User: A tryptophan sits amid a largely hydrophobic helix of this target, a nitroreductase family deazaflavin-dependent oxidoreductase from the Terrabacteria group. How does a 73-residue minibinder engage it?

Target: MPARTVMRMISGTHELWYRLSGGRIGGRLGHLPILLLTTTGRRSGRRLTTPLVYLPDGENLVIIASNGGSDRHPEWWLNLRSQPAAEVQIGPDTRAVVAHKAEGDERERLWRAVVELYHGYDEYRRMTSREIPVVVLTPKN

Starting binder: SREEIEEEYRKFSFLYLLHEQSFQDFIEFGREALRAGELDGERAREFEEVYESFARTRAAIQELLRELEEELQ

The two are predicted to dock like this:
């Protein structure tokens, strides 16, 4: 079975138990908090929901397009580049957000913070030559 | 390439562990719902759907990991 298909099955199952439990199942991985990000497919217009580790930063939420250290960007990041408006679920609560890519000093600060949350992000960075996007989700007013 | 196969193996090995942890959480959540009397027909159906999705996904991850292991031999 193709790895891409298995990945979609993993995400789909995670979405189901996250929604069933209002985030009690799959809302954390150990100490790592998980949100559900829903993006709009850049070709299809269909909604794609992906469970992701996140870091709170004030009112903002930070997610990392590491894709497990793969050389390919994750689909949700490609979708956000095309349509930066998205939806997140944290626990039982759903909210609208707008994404931007962190650059310069913002990226540097946030990268250090996410590595402190999960040291594996530094390993992912070493596994690929692409610059891993640091994505900031801001509440949509 | 061999590097790409090793990368996928590490990725899906990690995802398998996460999947197993979430299954343990799912089981505990179901026990709580049963004790609370919250497993009526519709709710029980939702639990069953999640369980079946978990089982299919677990099998798919295991099969993929076996295939990747064989390629690394």
């Amino acid at each position: 079975m193709p790895a891409r298909t298995v990945m979609r099955m993993i995400s789909g199952t995670h979405e189901l138990w996250y929604r069933l439990s209002g985030g009690r199942i799959g809302g954390r991985l150990g100490h790592l908090p998980i949100l559900l990000l829903t993006t709009t497919g850049r070709r299809s217009g269909r909604r794609l929901t992906t469970p992701l580790v996140y870091l709170p930063d004030g009112e903002n939420l930070v997610i990392i397009a590491s894709n497990g250290g793969s050389d390919r960007h994750p689909e949700w990041w490609l979708n956000l580049r095309s349509q930066p408006a998205a939806e997140v679920q944290i626990g039982p609560d759903t909210r609208a957000v707008v994404a931007h890519k962190a650059e310069g000093d913002e990226r540097e600060r946030l990268w250090r913070a996410v590595v402190e949350l999960y040291h594996g992000y530094d390993e992912y960075r070493r596994m690929t030559s692409r610059e891993i996007p640091v994505v900031v989700l801001t509440p949509k007013n | 390439s061999r590097e790409e196969i090793e990368e996928e193996y590490r990725k899906f090995s990690f995802l398998y562990l996460l999947h197993e942890q979430s299954f343990q959480d799912f089981i505990e959540f179901g026990r709580e719902a049963l004790r609370a009397g919250e497993l009526d027909g519709e709710r029980a159906r939702e639990f069953e759907e999640v369980y079946e999705s978990f089982a299919r996904t677990r099998a798919a991850i295991q099969e993929l990991l076996r295939e990747l292991e064989e390629e690394l031999q």

Expert: The binder's two helices surround that residue, Trp17, with His19, Ser22, Val50 and Phe54, and cover the target from Met1 to Leu29. Every structure and outcome here is computed, and none is measured. Each mutant is built on and compared with the reference, the best design so far.

User: What happens with Phe12→Leu and Phe26→His?

Expert: Phe12 rests on target Ala3, Val6, Met7 and Ile10, and Phe26 on Leu20 and Ile25. The mutant comes out behind in the prediction. The binder shifts, Leu12 keeps only Met7, and His26 has no lasting contact. Both patches probably prefer broad hydrophobic cover.

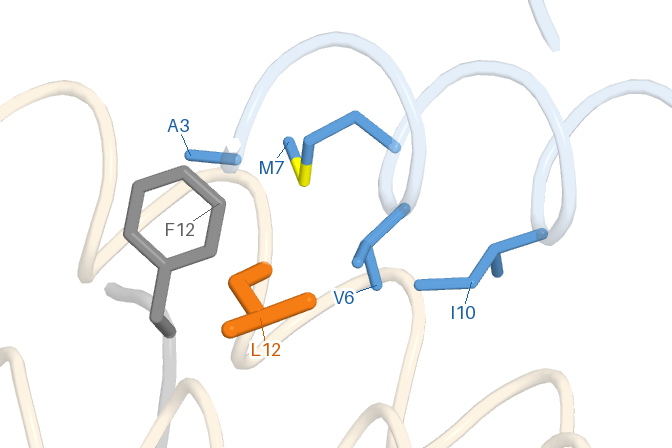
Phe12→Leu beside target Ala3, Val6, Met7 and Ile10, with the old side chain gray, the new one orange and target residues blue. Here and below, any dashes link polar atoms that lie close in one sampled model; only those that persist from model to model count as bonds in the text.

User: And Phe54→Tyr with Thr57→Asp?

Expert: Phe54 touches target Trp17, while Thr57 lies against Met9 and Ile10 and hydrogen-bonds to Thr13 and the Met9 backbone. Predicted affinity decreases. Tyr54 touches Thr13 and Trp17, but Asp57 retains only the Thr13 bond. A carboxylate may fit poorly among these nonpolar neighbors.

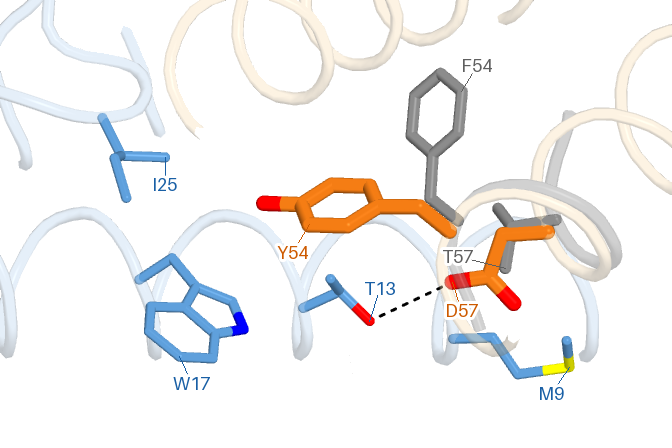
Thr57→Asp and Phe54→Tyr near target Met9, Thr13, Trp17 and Ile25, with the old binder overlaid on the new pose.

User: What about Phe29→Tyr and Leu34→Arg?

Expert: Phe29 covers target Leu20, Ser21, Arg24 and Ile25, and Leu34 has no regular partner. The prediction is essentially level, so the reference stays. Tyr29 keeps all but Leu20, suggesting that the site tolerates a hydroxyl.

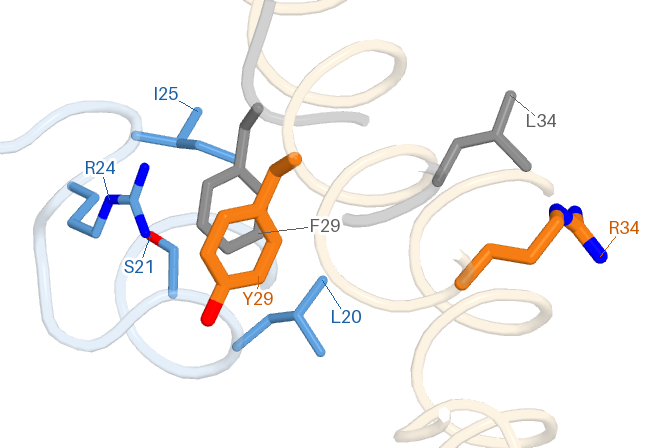
Phe29→Tyr and Leu34→Arg with target Leu20, Ser21, Arg24 and Ile25.

User: How do Leu18→Gln and Asp25→Asn fare?

Expert: Leu18 meets target Leu29, and Asp25 meets target Ile25. This mutant is superior by the score and becomes the reference. Both new amides only graze those partners, while binder Glu67 gains a hydrogen bond to the target's Met1 backbone. Removing a charge beside Ile25 may help, though neither change is tested alone.

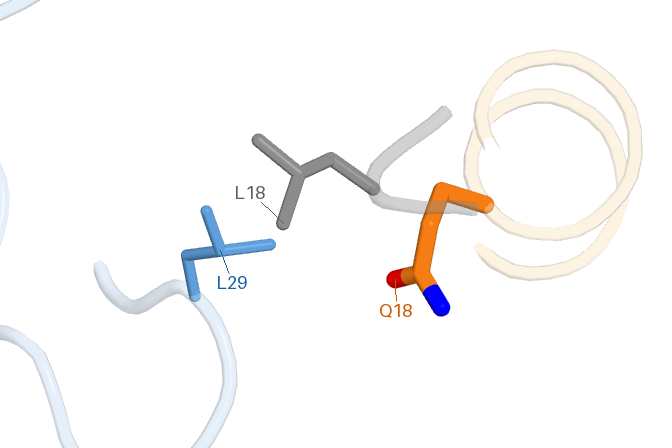
Leu18→Gln beside target Leu29.

User: What follows from Arg43→His and Glu49→Asp?

Expert: Arg43 hydrogen-bonds to the backbone of target Leu20, and Glu49 leans on Leu16. The pair is computed to be unfavorable. In a shifted pose, His43 just brushes Leu20 and Asp49 loses its contact. The shorter side chains probably lack the reach.

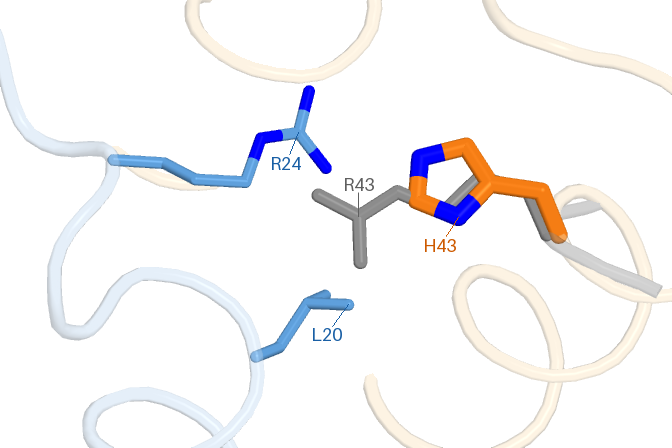
Arg43→His near target Leu20 and Arg24, with the old binder overlaid on the new pose.

User: Suppose Glu49→Asp comes with Phe54→Leu?

Expert: The original residues contact target Leu16 and Trp17, respectively. Predicted affinity decreases sharply. Asp49 again lets go, and although Leu54 touches Thr13 and Trp17, binder His19 loses Trp17. A ring at position 54 may help organize the packing around the tryptophan.

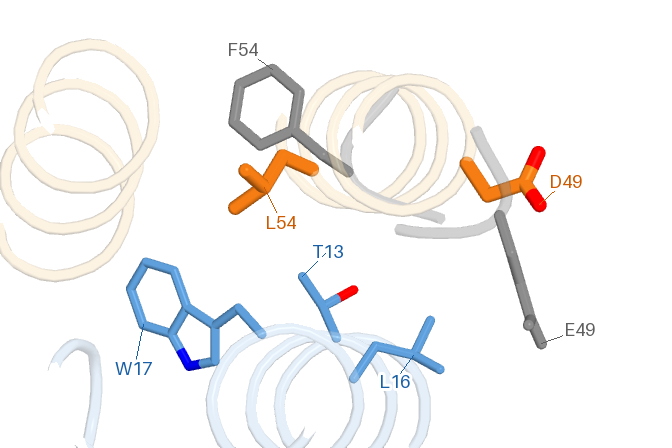
Phe54→Leu and Glu49→Asp with target Thr13, Leu16 and Trp17.

User: And Lys11→Gln with Phe47→Asn?

Expert: Lys11 grazes target Met7, while Phe47 sits against Leu20. The mutant falls far behind in the prediction. Gln11 makes no lasting contact, Asn47 hardly reaches Leu20, and the binder moves. A small amide is presumably poor cover for a leucine.

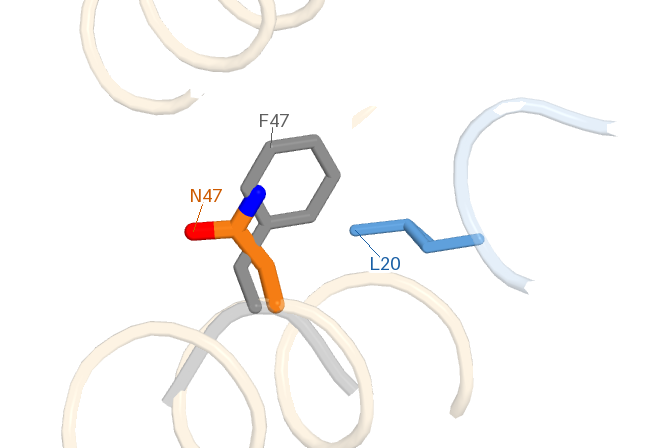
Phe47→Asn beside target Leu20, with the old binder overlaid on the new pose.

User: What do Phe29→Val and Glu49→Leu do?

Expert: Phe29 spans target Leu20, Ser21, Arg24 and Ile25, and Glu49 touches Leu16. The result is far inferior by the score. The binder repositions, with Val29 on Trp17 and Leu49 skimming Leu16. Valine seems too small to span the original patch.

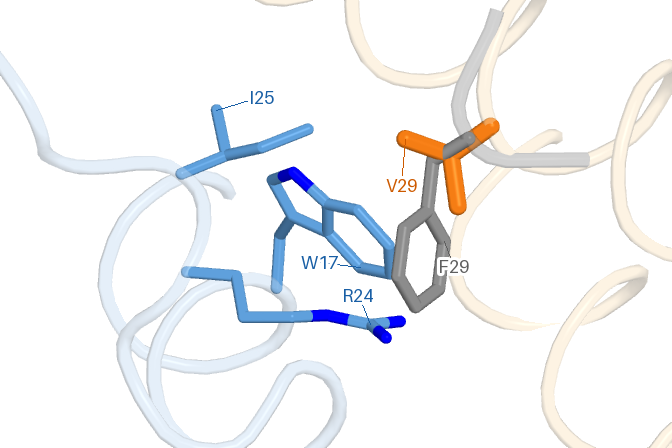
Phe29→Val near target Trp17, Arg24 and Ile25, with the old binder overlaid on the new pose.

User: How about Phe47→Leu and Leu64→His?

Expert: Phe47 contacts target Leu20, and Leu64 contacts Ala3 and Val6. The changes are computed to be strongly unfavorable. Both replacements keep those partners, and His64 adds a hydrogen bond to the Met1 backbone, so local contacts do not explain it. The cost may lie elsewhere: binder His19 and Ser22 lose Trp17, and Glu32 loses its salt bridge to target Arg24.

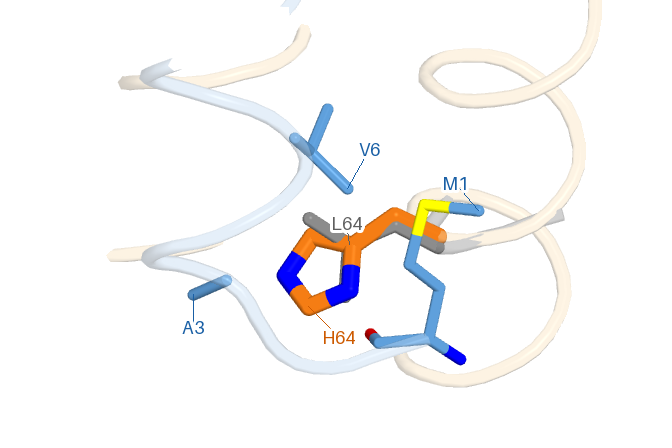
Leu64→His near target Met1, Ala3 and Val6, with the old binder overlaid on the new pose.

User: And Gln18→Ile with Leu64→Ile?

Expert: Gln18 brushes target Leu29, while Leu64 covers Ala3 and Val6. Predicted affinity decreases. Ile18 meets target Ile34 instead, Ile64 keeps only Ala3, and binder His19 and Ser22 leave Trp17. Branching near the backbone may suit these helical positions poorly.

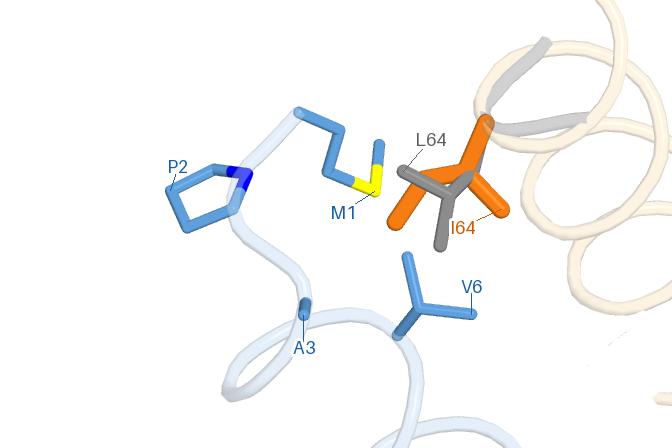
Leu64→Ile near target Met1, Pro2, Ala3 and Val6, with the old binder overlaid on the new pose.

User: What comes of Ala60→Val and Ile61→Phe?

Expert: Ala60 lies against target Met1 and Met9, and Ile61 against Ile10. This mutant comes out far behind in the prediction. No reliable pose emerges, so crowding by the larger side chains is only a plausible guess.

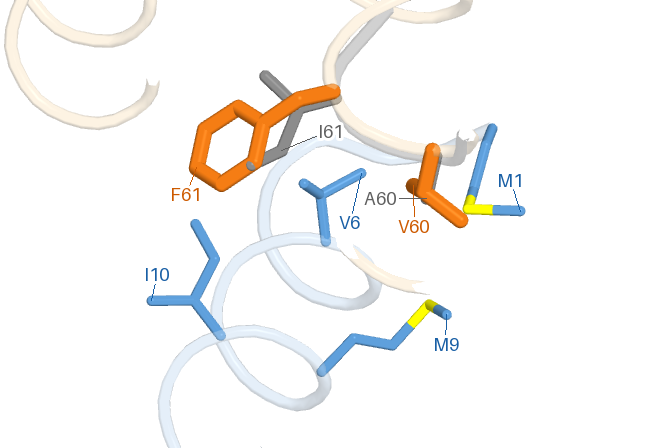
Ala60→Val and Ile61→Phe overlaid on the earlier pose, near target Met1, Val6, Met9 and Ile10.

User: What about Phe12→Asn and Arg43→Thr?

Expert: In the reference, Phe12 covers target Ala3, Val6 and Met7, and Arg43 bonds to the Leu20 backbone. Predicted affinity decreases steeply. The binder's placement becomes uncertain, perhaps because anchors at both ends of the site are removed together.

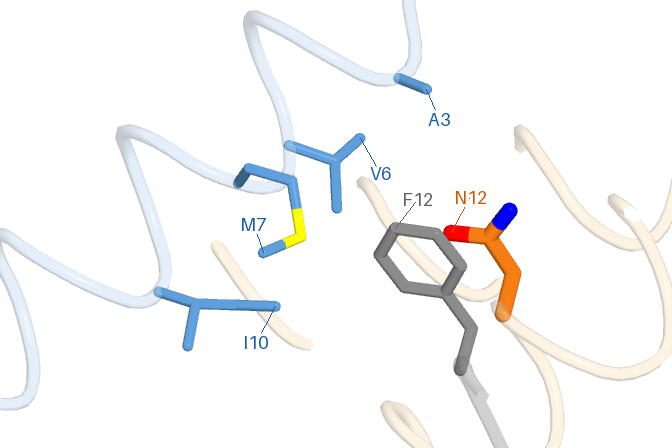
Phe12→Asn with target Ala3, Val6, Met7 and Ile10.

User: How do Ser22→Asn and Gln62→Glu compare?

Expert: Ser22 touches target Trp17, and Gln62 has no persistent contact. The mutant comes out ahead in the prediction, and both changes carry forward. Asn22 reaches target Ile25 as well as Trp17, and binder Phe14 picks up Leu29. Asparagine's extra reach is a likely contributor, although Glu62, still without a partner, could act indirectly.

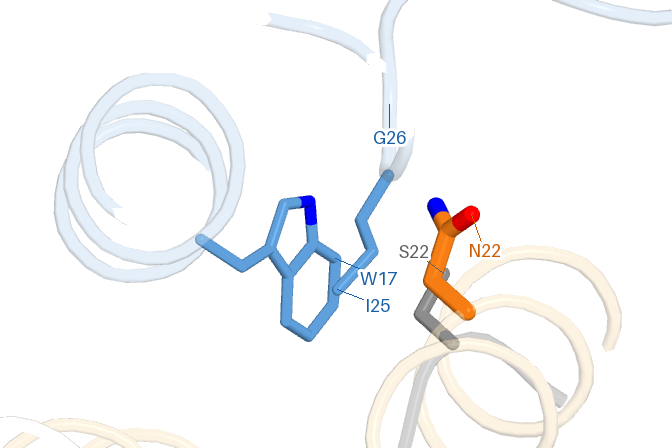
Ser22→Asn beside target Trp17, Ile25 and Gly26.

User: And Phe29→Asp with Leu64→Glu?

Expert: Phe29 rests on target Leu20, Ser21, Arg24 and Ile25, and Leu64 on Ala3 and Val6. The pair is computed to be highly unfavorable, and it yields no trustworthy pose. Burying acids against mostly nonpolar patches is probably costly, even with Arg24 nearby.

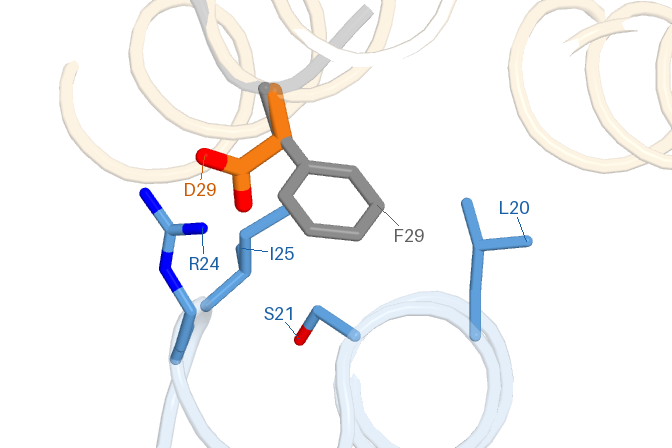
Phe29→Asp overlaid on the earlier pose, near target Leu20, Ser21, Arg24 and Ile25.

User: What happens with His19→Gln and Phe29→Tyr?

Expert: His19 contacts target Thr13 and Trp17, and Phe29 still covers Leu20, Ser21, Arg24 and Ile25. Predicted affinity increases, making this the reference. Gln19 keeps only Trp17 and Tyr29 keeps the whole patch, so the contacts offer no clear reason. The earlier level result with Tyr29 hints at Gln19, but that mutant differs in other ways too.

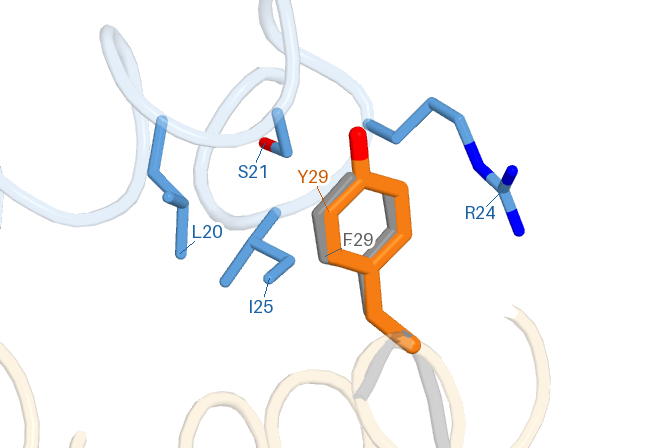
Phe29→Tyr beside target Leu20, Ser21, Arg24 and Ile25.

User: What do Leu15→Arg and Arg56→Phe do?

Expert: Leu15 lies on target Met7 and Ile10, while Arg56 grazes Met9. The mutant is much inferior by the score. Both positions keep their partners, leaving the drop unexplained by contacts, though Arg15 may pay for bringing charge onto a hydrophobic surface.

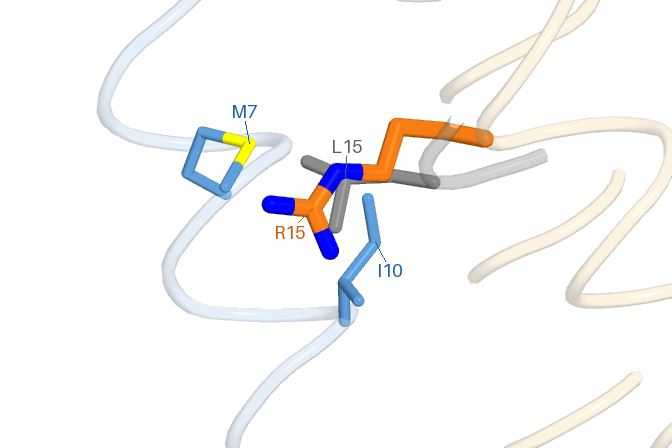
Leu15→Arg beside target Met7 and Ile10.

User: Which design is best overall?

Expert: It carries Leu18→Gln, His19→Gln, Ser22→Asn, Asp25→Asn, Phe29→Tyr and Gln62→Glu. It comes out far ahead of the start in the prediction, with a confidently modelled interface.

Final binder: SREEIEEEYRKFSFLYLQQEQNFQNFIEYGREALRAGELDGERAREFEEVYESFARTRAAIEELLRELEEELQ

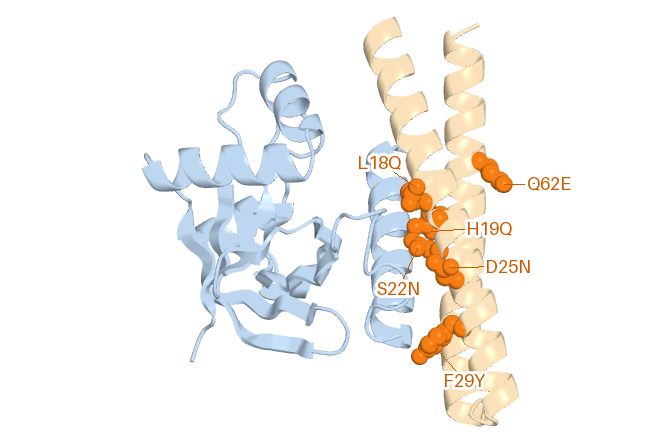
The final complex, with the target pale blue, the binder pale orange and side chains that differ from the start as orange spheres.

User: So what does this target want from a binder?

Expert: The predictions favor continuous hydrophobic cover of the target helix. Binder Phe12, Leu15, Ala60, Ile61 and Leu64 cover the stretch from Met1 to Ile10. Binder Phe23, Val50 and Phe54 meet Trp17, while Phe26, Phe47 and an aromatic ring at position 29 gather around Leu20.

The favored designs also keep their polar anchors: binder Ser53 and Thr57 bonding to target Thr13, Arg43 to the Leu20 backbone, and Glu32 pairing with Arg24. Gains come with neutral amides at binder positions 18, 19, 22 and 25, facing target Trp17, Ile25 and Leu29.

Because the changes come in pairs, preferences at single positions remain inferences. With that caution, the predictions favor keeping the phenylalanines at binder positions 12, 26, 47 and 54, and they disfavor shortening Arg43 or Glu49, enlarging Ala60 and Ile61 together, or placing charge at positions 15, 29, 57 and 64.